# Fitting a nanobody to a greasy groove with polar edges: a STAS/SEC14 domain

How does a small binding domain hold a surface that is oily in the middle and polar around the rim? Oily side chains can cover the middle, but bulk has to fit, and a charge placed there may find no partner. At the rim, exposed backbone and a few polar side chains offer hydrogen bonds to a binder that can reach them. Each round below tests how one or more side chains meet that mixture.

The target is a STAS/SEC14 domain-containing protein from Hymenobacter, and the binder is a nanobody. Every structure and every outcome here is computed by a model that scores predicted interfaces; nothing has been measured, and whether any design really binds is unknown.

Target sequence: MLPFPTTVTEAYLTQYRPDLHILILRWLRPQTMPEIQASYAQLLVLSQEYGCARWLLDGRREGPLDLAVTHWLSDFFFPEAVRALAPQRVYMAALSSPARLQQFHSDATVAPAVTRALAPEQPYHTAVFLTEAEALIWLDAQPR

Starting nanobody: EVQLVESGGGLVQAGGSLRLSCVASGIDIEFSLMAWYRQPPGNERDWVATIFLGIMFYADSVKGRFTVSRDNAKNTLYLQMNSLEPEDTATYYCWDNQSNIWGQGTLVTVSS

A model of the two together, with the target as the first chain:
């Protein structure tokens, strides 16, 4: 059995799991905007290479939610990813931390933007989880 | 199979109150992000309120008047709507993030 394709940088890890047909992106520490953009750009490159639009996004080690990042993802990157990966629908399991969830509650400026990014009207489907096991079970249930 | 069934809609005078319910089956709502949306007649569906693990968010247009809550034992999501205005007239839907399933909707009509 070939080893799983994995890239590790100081800032993030990517891994393709062919047995599950998912791509994993793990942020290993809080990221700057350029670092976030680079990690997502790499994820899209790998998605096209492996024909995989089923993503585990592990943000448990990320810093606080940022409005500019949220808008960039929802308004620019995710729509571009959907276009680039068509006709596959993009499924994202967002693995989050209690601290980031608390921010949804406490920060009125961030919550509406995050809610819009998660909205069912989006051309992609993002679901939020606190545990990797639940996220993987959910991804396994989604169409290829 | 996931099902969401809304109830509690009806005709109410401006300034009145209604409590909507959404009974879920096939999922455990305790660990799912759930939301209320509404579709005014002839318009697009608009976000109203979201709840996840006791964390609640509201659209600006309903903040202070509407309260989302849940009862995990009854697997039921609620929307308490107070100080209703004619502009709140819409079909109200509950939505489950994990399953991407909508309820059938419940009509709320607020008369002046």
């Amino acid at each position: 059995m070939l080893p799983f394709p994995t890239t590790v940088t100081e800032a993030y890890l990517t891994q393709y799991r062919p047995d599950l047909h998912i791509l994993i992106l793990r942020w290993l520490r809080p990221q700057t905007m350029p670092e976030i953009q680079a990690s997502y750009a790499q994820l899209l490159v790998l998605s096209q290479e492996y024909g995989c639009a089923r993503w585990l996004l592990d943000g448990r080690r990320e810093g606080p939610l940022d409005l500019a990042v949220t808008h960039w993802l929802s308004d620019f990157f995710f729509p571009e990813a959907v276009r680039a990966l068509a006709p596959q629908r993009v499924y994202m399991a967002a693995l989050s931390s209690p601290a980031r969830l608390q921010q949804f509650h406490s920060d009125a400026t961030v919550a509406p933007a995050v809610t819009r990014a998660l909205a069912p009207e989006q051309p992609y489907h993002t679901a939020v989880f606190l545990t990797e096991a639940e996220a993987l079970i959910w991804l396994d249930a989604q169409p290829r | 199979e996931v099902q969401l069934v809304e109830s509690g809609g009806g005709l109410v005078q401006a300034g009145g109150s209604l409590r909507l319910s959404c009974v879920a089956s096939g999922i455990d709502i305790e660990f799912s992000l759930m939301a209320w949306y509404r579709q005014p007649p002839g318009n697009e569906r608009d976000w109203v309120a979201t709840i996840f693990l006791g964390i609640m968010f509201y659209a600006d247009s309903v903040k202070g008047r509407f309260t989302v809550s849940r009862d995990n034992a009854k697997n039921t999501l609620y929307l308490q709507m107070n100080s209703l205005e004619p502009e709140d007239t819409a079909t109200y839907y509950c939505w489950d993030n994990q399953s991407n399933i909508w309820g059938q909707g419940t009509l709320v009509t607020v008369s002046s």

Residues are numbered sequentially along each chain. On the target, Leu101, Phe104, Ala111, Pro120 and Val128 supply much of the oily surface, while His105, His125 and Glu134 add polar character. In the starting model, the binder's Phe52, Ile55 and Phe57, all in CDR2, cover the oily part. Its Tyr37, Trp95 and Trp102 rest on the target's Pro120, and Asn97 in CDR3 bonds to the strand at His125 and Thr126.

Each round edits the current lead, which at first is the starting nanobody.

## Tryptophan at 57, isoleucine at 95, phenylalanine at 97

Q: What happens with tryptophan in place of Phe57 in CDR2, and isoleucine in place of Trp95 and phenylalanine in place of Asn97 in CDR3?

A: The trio scores below the current lead, which stays. Before the edits, Phe57 packs against the target's Phe104 and Ala111, Trp95 against Pro120, and Asn97 makes two hydrogen bonds and touches Ala127. Afterward the model settles on no trustworthy placement. Phenylalanine cannot replace the hydrogen bond made by asparagine's side chain, which may contribute, but the three edits cannot be separated.

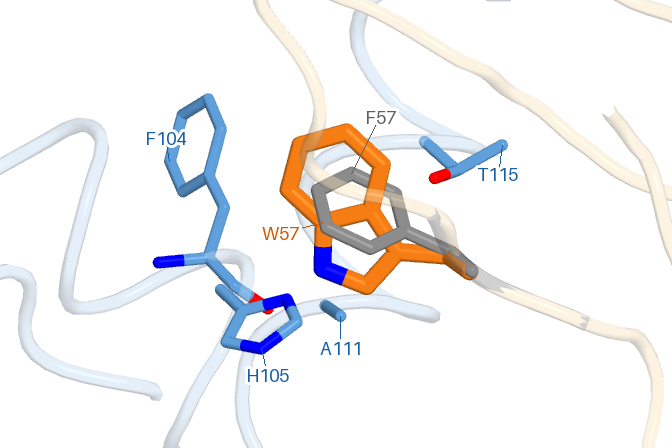
Tryptophan in place of Phe57 (orange, old side chain gray), laid onto the earlier pose near the target's Phe104, His105, Ala111 and Thr115 (blue). Dashes in these pictures mark polar contacts in a single prediction; the text counts only contacts that most of the models share.

## Methionine at 55, tyrosine at 57, aspartate at 97

Q: How does the lead respond to methionine in place of Ile55, tyrosine in place of Phe57 and aspartate in place of Asn97?

A: This version comes out behind in the prediction, so none of its edits is kept. Ile55 had packed on the target's Phe104 and His105, next to Phe57, while Asn97 held the strand. The new model gives no reliable contacts for any of the three replacements. Aspartate brings a negative charge where asparagine was neutral, a possible cost, though the round does not isolate it.

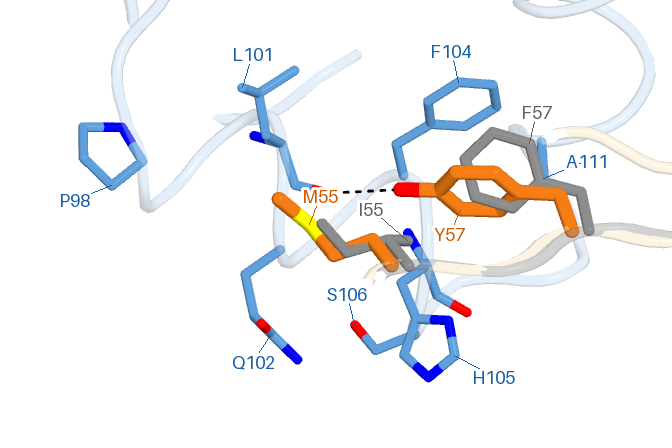
Tyrosine in place of Phe57 and methionine in place of Ile55, near the target's Leu101, Phe104, His105 and Ala111.

## Arginine at 99

Q: Can CDR3 take arginine in place of Ser99?

A: Computed binding goes down, and Ser99 remains. The serine only grazes the target's His125, so little direct contact is at stake. With arginine, the interface is no longer predicted with confidence. A likely reason is that a long, positively charged side chain is harder to accommodate here than a small neutral one.

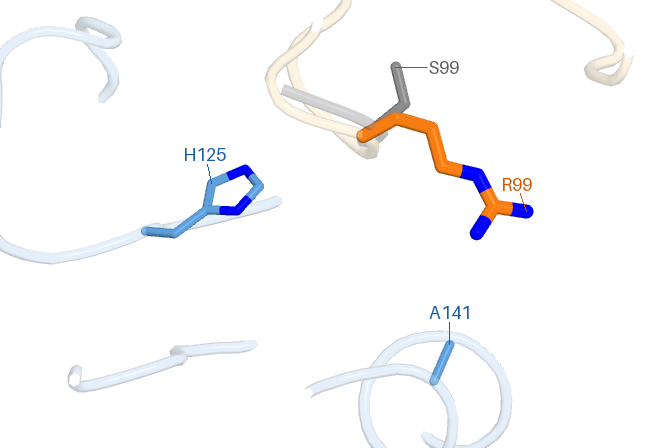
Arginine in place of Ser99, near the target's His125 and Ala141.

## Glutamine at 33, threonine at 57, serine at 97

Q: What do glutamine in place of Leu33 in CDR1, threonine in place of Phe57 and serine in place of Asn97 do together?

A: Together they score below the lead, which is again unchanged. Leu33 lies at the margin of the target's Leu118, Phe57 covers Phe104 and Ala111, and Asn97 bonds to the strand. None of the replacements has a dependable modelled position. Two oily side chains have become polar, which may weaken the fit to an oily surface, but the change at 97 could matter just as much.

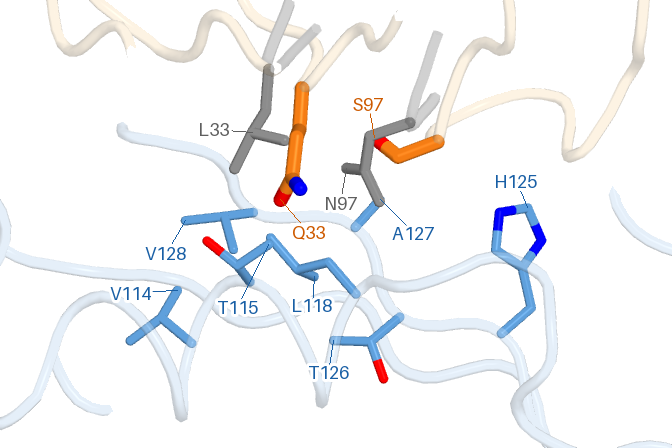
Serine in place of Asn97 and glutamine in place of Leu33, near the target's Leu118, His125, Thr126 and Val128.

## Isoleucine at 33

Q: Leu33 now changes alone. How does isoleucine fare in its place?

A: It comes out behind in the prediction, and leucine is retained. The original side chain has only a slight contact with the target's Leu118, and the edited model offers no firm pose to compare. Leucine and isoleucine are equally oily and equal in size, so the contacts leave this result unexplained.

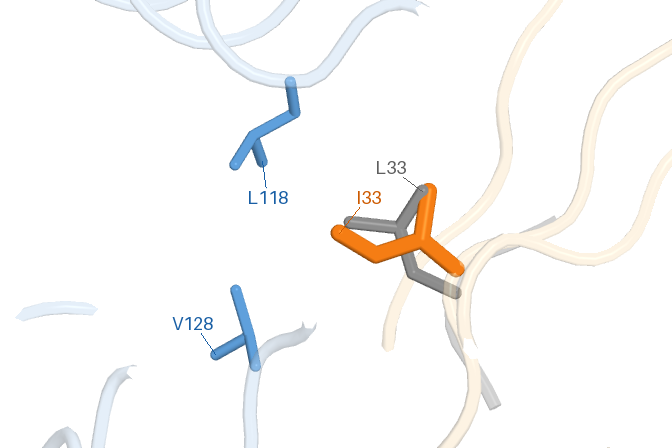
Isoleucine in place of Leu33, near the target's Leu118 and Val128.

## Tyrosine at 55

Q: What does tyrosine do in place of Ile55, in the middle of CDR2?

A: It scores far above the current lead and becomes the new one. Ile55 had packed on the target's Phe104 and His105; Tyr55 packs on Leu101 and Gln102 instead. Nearby, the backbone of the binder's Met56 gains a hydrogen bond to His105, and Gln98 gains packing on Trp138. Tyrosine has both an aromatic ring and a polar hydroxyl, which plausibly suits a leucine beside a glutamine.

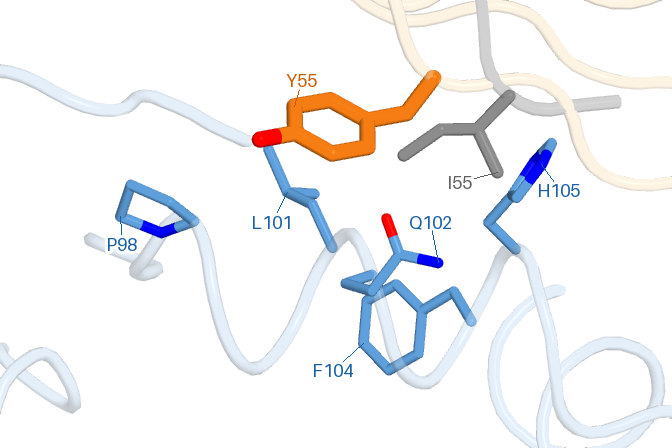
Tyrosine in place of Ile55, near the target's Leu101, Gln102, Phe104 and His105.

## Methionine at 57

Q: With Tyr55 in place, is methionine in place of Phe57 any different?

A: The two are level in the prediction, so the lead keeps Phe57. Phenylalanine packs on the target's Phe104 and His105 in this model; methionine packs on Phe104 and Ala111. Both are sizeable, oily side chains, and that similarity probably accounts for the tie.

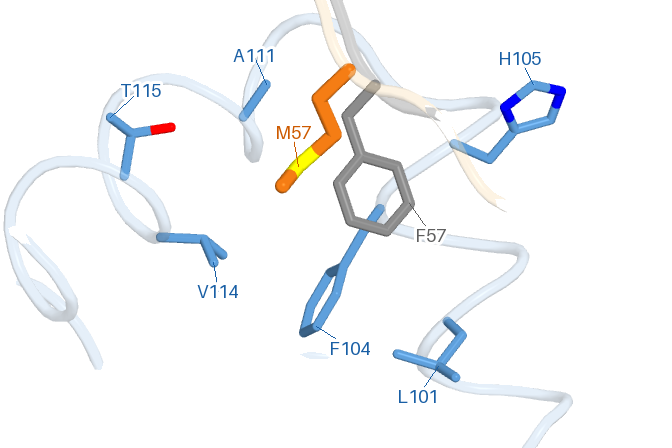
Methionine in place of Phe57, near the target's Phe104, His105, Ala111 and Thr115.

## Threonine at 31, serine at 56, proline at 98

Q: What follows from threonine in place of Phe31 in CDR1, serine in place of Met56 in CDR2 and proline in place of Gln98 in CDR3?

A: Computed binding goes up, and all three edits join the lead. Residue 31 stays at the fringe of the target's Glu134, and the backbone of residue 56 keeps its hydrogen bond to His105. Position 98 gives up side-chain packing on Phe129 and Trp138 but keeps its backbone hydrogen bond to Trp138. No contact is gained, so the contacts don't explain the rise, and no single edit can claim it.

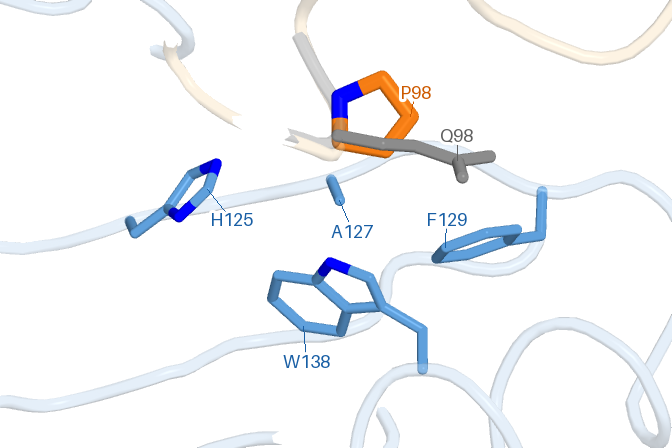
Proline in place of Gln98, near the target's His125, Ala127, Phe129 and Trp138.

## Phenylalanine at 55

Q: How much does the hydroxyl of Tyr55 matter? Phenylalanine in its place removes it and keeps the ring.

A: The edit scores below the lead, so tyrosine stays. Phe55 still packs on the target's Leu101 and Gln102, but the binder's Trp47 loses contact with Ala111 and Pro112. Since the ring's own packing survives, the missing polar hydroxyl may be part of the cost, although no hydrogen bond from it appears among the contacts.

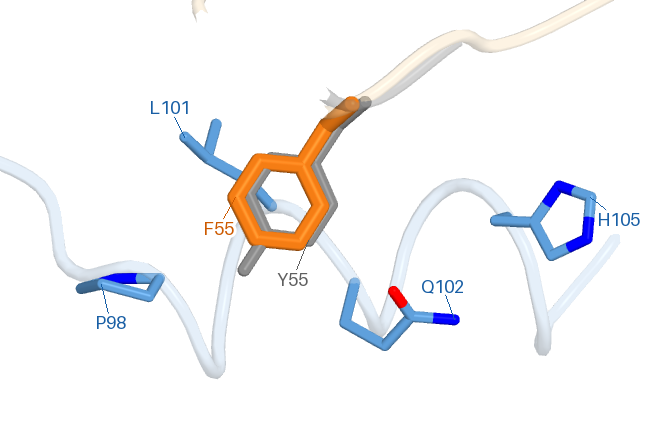
Phenylalanine in place of Tyr55, near the target's Leu101, Gln102 and His105.

## Isoleucine at 52

Q: Does CDR2 do as well with isoleucine in place of Phe52?

A: It does better: the edit comes out ahead in the prediction and enters the lead. The smaller side chain keeps its packing on the target's Leu101 and Val128 and gives up Phe129. The binder's Thr31 gains a hydrogen bond to Glu134, while Trp47 loses Ala111 and Pro112. A compact oily side chain seems sufficient here, and the new hydrogen bond may help.

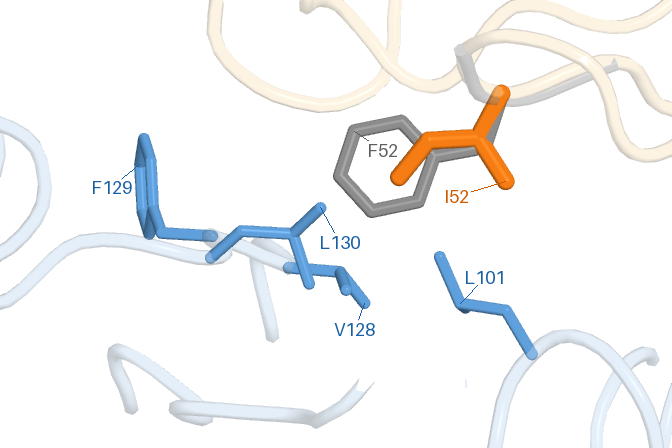
Isoleucine in place of Phe52, near the target's Leu101, Val128, Phe129 and Leu130.

## Alanine at 57

Q: What if position 57 is cut back to alanine in place of Phe57?

A: The trimmed version scores above the lead and replaces it. Phe57 had packed on the target's Phe104, His105 and Ala111; Ala57 touches only Phe104, where the binder's Thr50 now packs too. The inference is that a small side chain leaves room for a neighbor to share this surface.

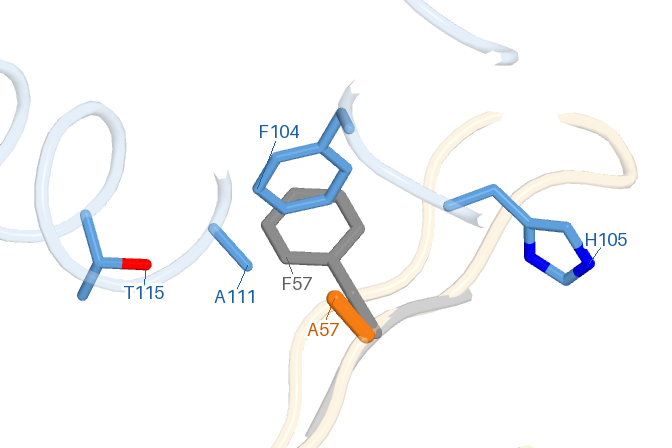
Alanine in place of Phe57, near the target's Phe104, His105, Ala111 and Thr115.

## Glutamate at 52

Q: Position 52 now holds isoleucine. Can it carry an acid, with glutamate in place of Ile52?

A: Computed binding drops sharply, and isoleucine remains. Glu52 still packs on the target's Leu101 and adds His105, yet other contacts fall away: Thr31 loses its hydrogen bond to Glu134, the backbone of Ser56 loses its bond to His105, and Ala57 moves off Phe104. A negative charge is probably a poor match for the oily surface at Leu101.

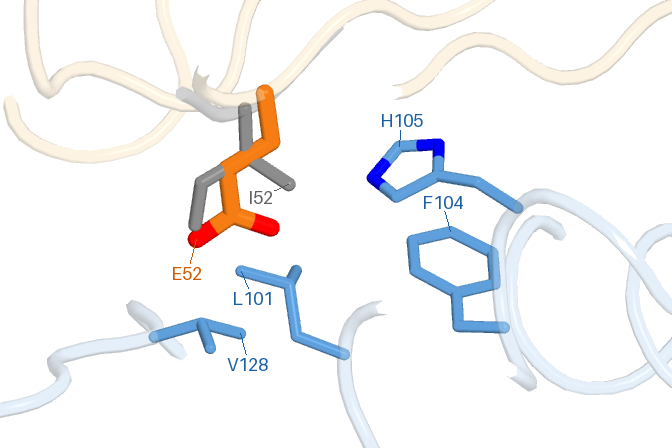
Glutamate in place of Ile52, near the target's Leu101, Phe104, His105 and Val128.

## Aspartate at 52

Q: Is a shorter acid any different, with aspartate in place of Ile52?

A: It too falls far behind in the prediction, and the lead is unchanged. Ile52 packs on the target's Leu101; with aspartate, the model cannot place the interface convincingly. The same mismatch between charge and oily surface is the likely reason.

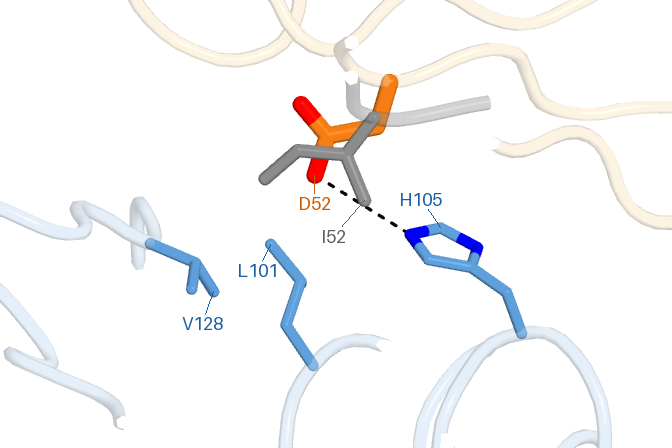
Aspartate in place of Ile52, near the target's Leu101, His105 and Val128.

## Histidine at 53

Q: What does histidine do in place of Leu53, the next residue along CDR2?

A: The score barely moves, and the lead keeps leucine. Both side chains pack on the target's Leu130, and with histidine the binder's Ile52 also reaches Val128. Histidine's ring can evidently cover the same spot in the model, which may be why little changes.

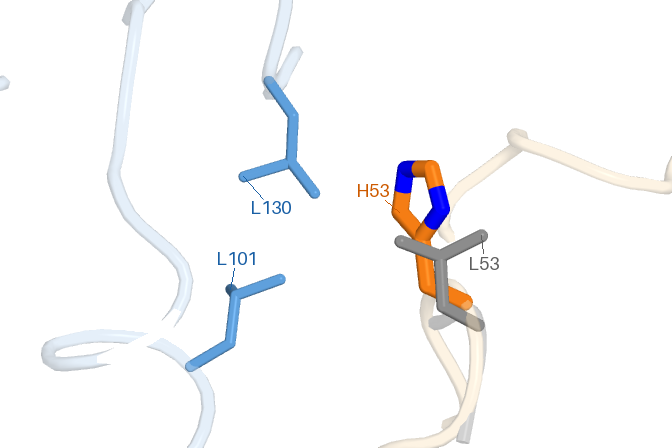
Histidine in place of Leu53, near the target's Leu101 and Leu130.

## Isoleucine at 53

Q: And isoleucine in place of Leu53?

A: This is another tie in the prediction, with leucine kept. Packing on the target's Leu130 persists, and Ile52 again gains Val128. Swapping one oily side chain for another of equal size plausibly costs nothing here.

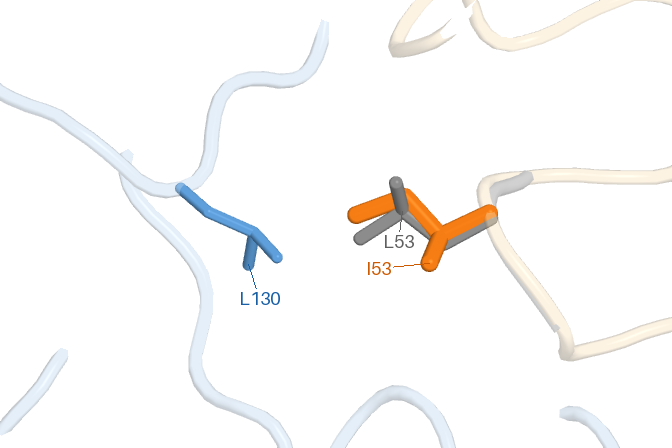
Isoleucine in place of Leu53, near the target's Leu130.

## Glycine at 97

Q: Asn97 now changes alone. What happens with glycine in its place?

A: The edit scores far below the lead, so asparagine stays. In the lead, Asn97's backbone bonds to the target's His125, its side chain bonds to the backbone of Thr126 and Val128, and it packs on Ala127. With glycine, no confident interface is predicted. Glycine has no side chain to make those bonds, which probably explains much of the fall.

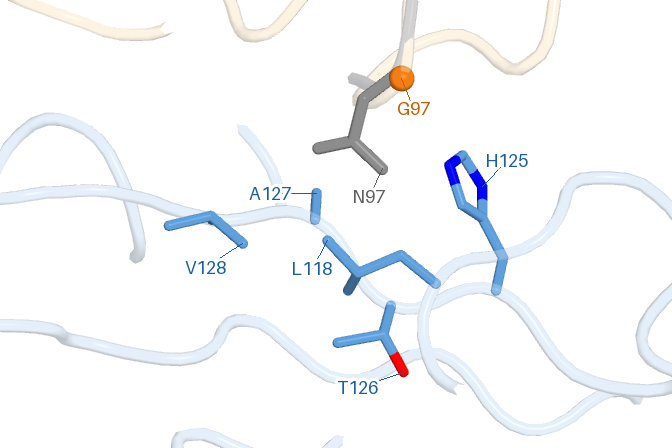
Glycine in place of Asn97, laid onto the earlier pose near the target's His125, Thr126, Ala127 and Val128.

## The overall best

The best design is the lead set by alanine at 57. It carries Thr31, Ile52, Tyr55, Ser56, Ala57 and Pro98, and it scores far above the starting nanobody in the prediction.

Final nanobody: EVQLVESGGGLVQAGGSLRLSCVASGIDIETSLMAWYRQPPGNERDWVATIILGYSAYADSVKGRFTVSRDNAKNTLYLQMNSLEPEDTATYYCWDNPSNIWGQGTLVTVSS

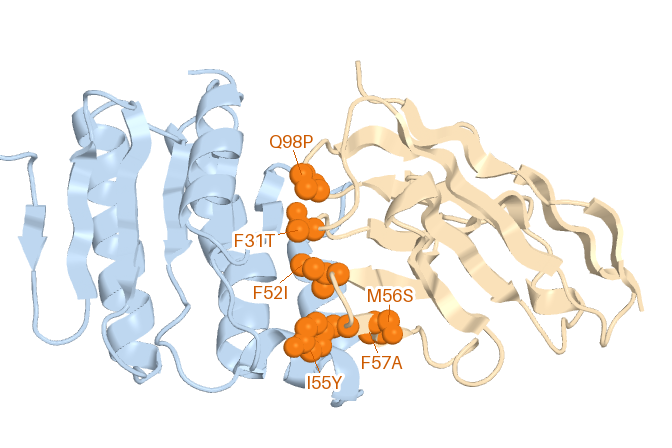
The whole final complex, target pale blue and binder pale orange, with the side chains that differ from the start shown as orange spheres.

## What this target wants from a binder

The predictions favor a CDR2 that is oily but not bulky. Position 52 wants a compact oily side chain against the target's Leu101; isoleucine beats phenylalanine, and both acids do badly. Position 57 favors alanine beside Phe104. Methionine only equals phenylalanine there, while tryptophan, tyrosine and threonine were tried only alongside other edits, so their own effects stay open.

Position 55 favors tyrosine over Leu101 and Gln102, with both ring and hydroxyl; isoleucine and phenylalanine each score lower. Position 53 is tolerant, since leucine, histidine and isoleucine all cover Leu130 about equally.

In CDR3, keep Asn97 for its hydrogen bonds to the target strand. Glycine alone is costly; phenylalanine, aspartate and serine appear only in losing combinations. Ser99 is better left small than changed to arginine. In CDR1, leucine is favored at 33 over isoleucine, for reasons the contacts do not show.

Thr31, Ser56 and Pro98 arrived together, so their separate worth is unknown, though Thr31 does bond to Glu134 in the final model. Tyr37, Trp95 and Trp102 all rest on Pro120, and keeping that aromatic cluster is sensible, but only Trp95 was ever changed, and never alone. Above all, the predictions warn against placing an acid over Leu101 or giving up the asparagine that holds the strand.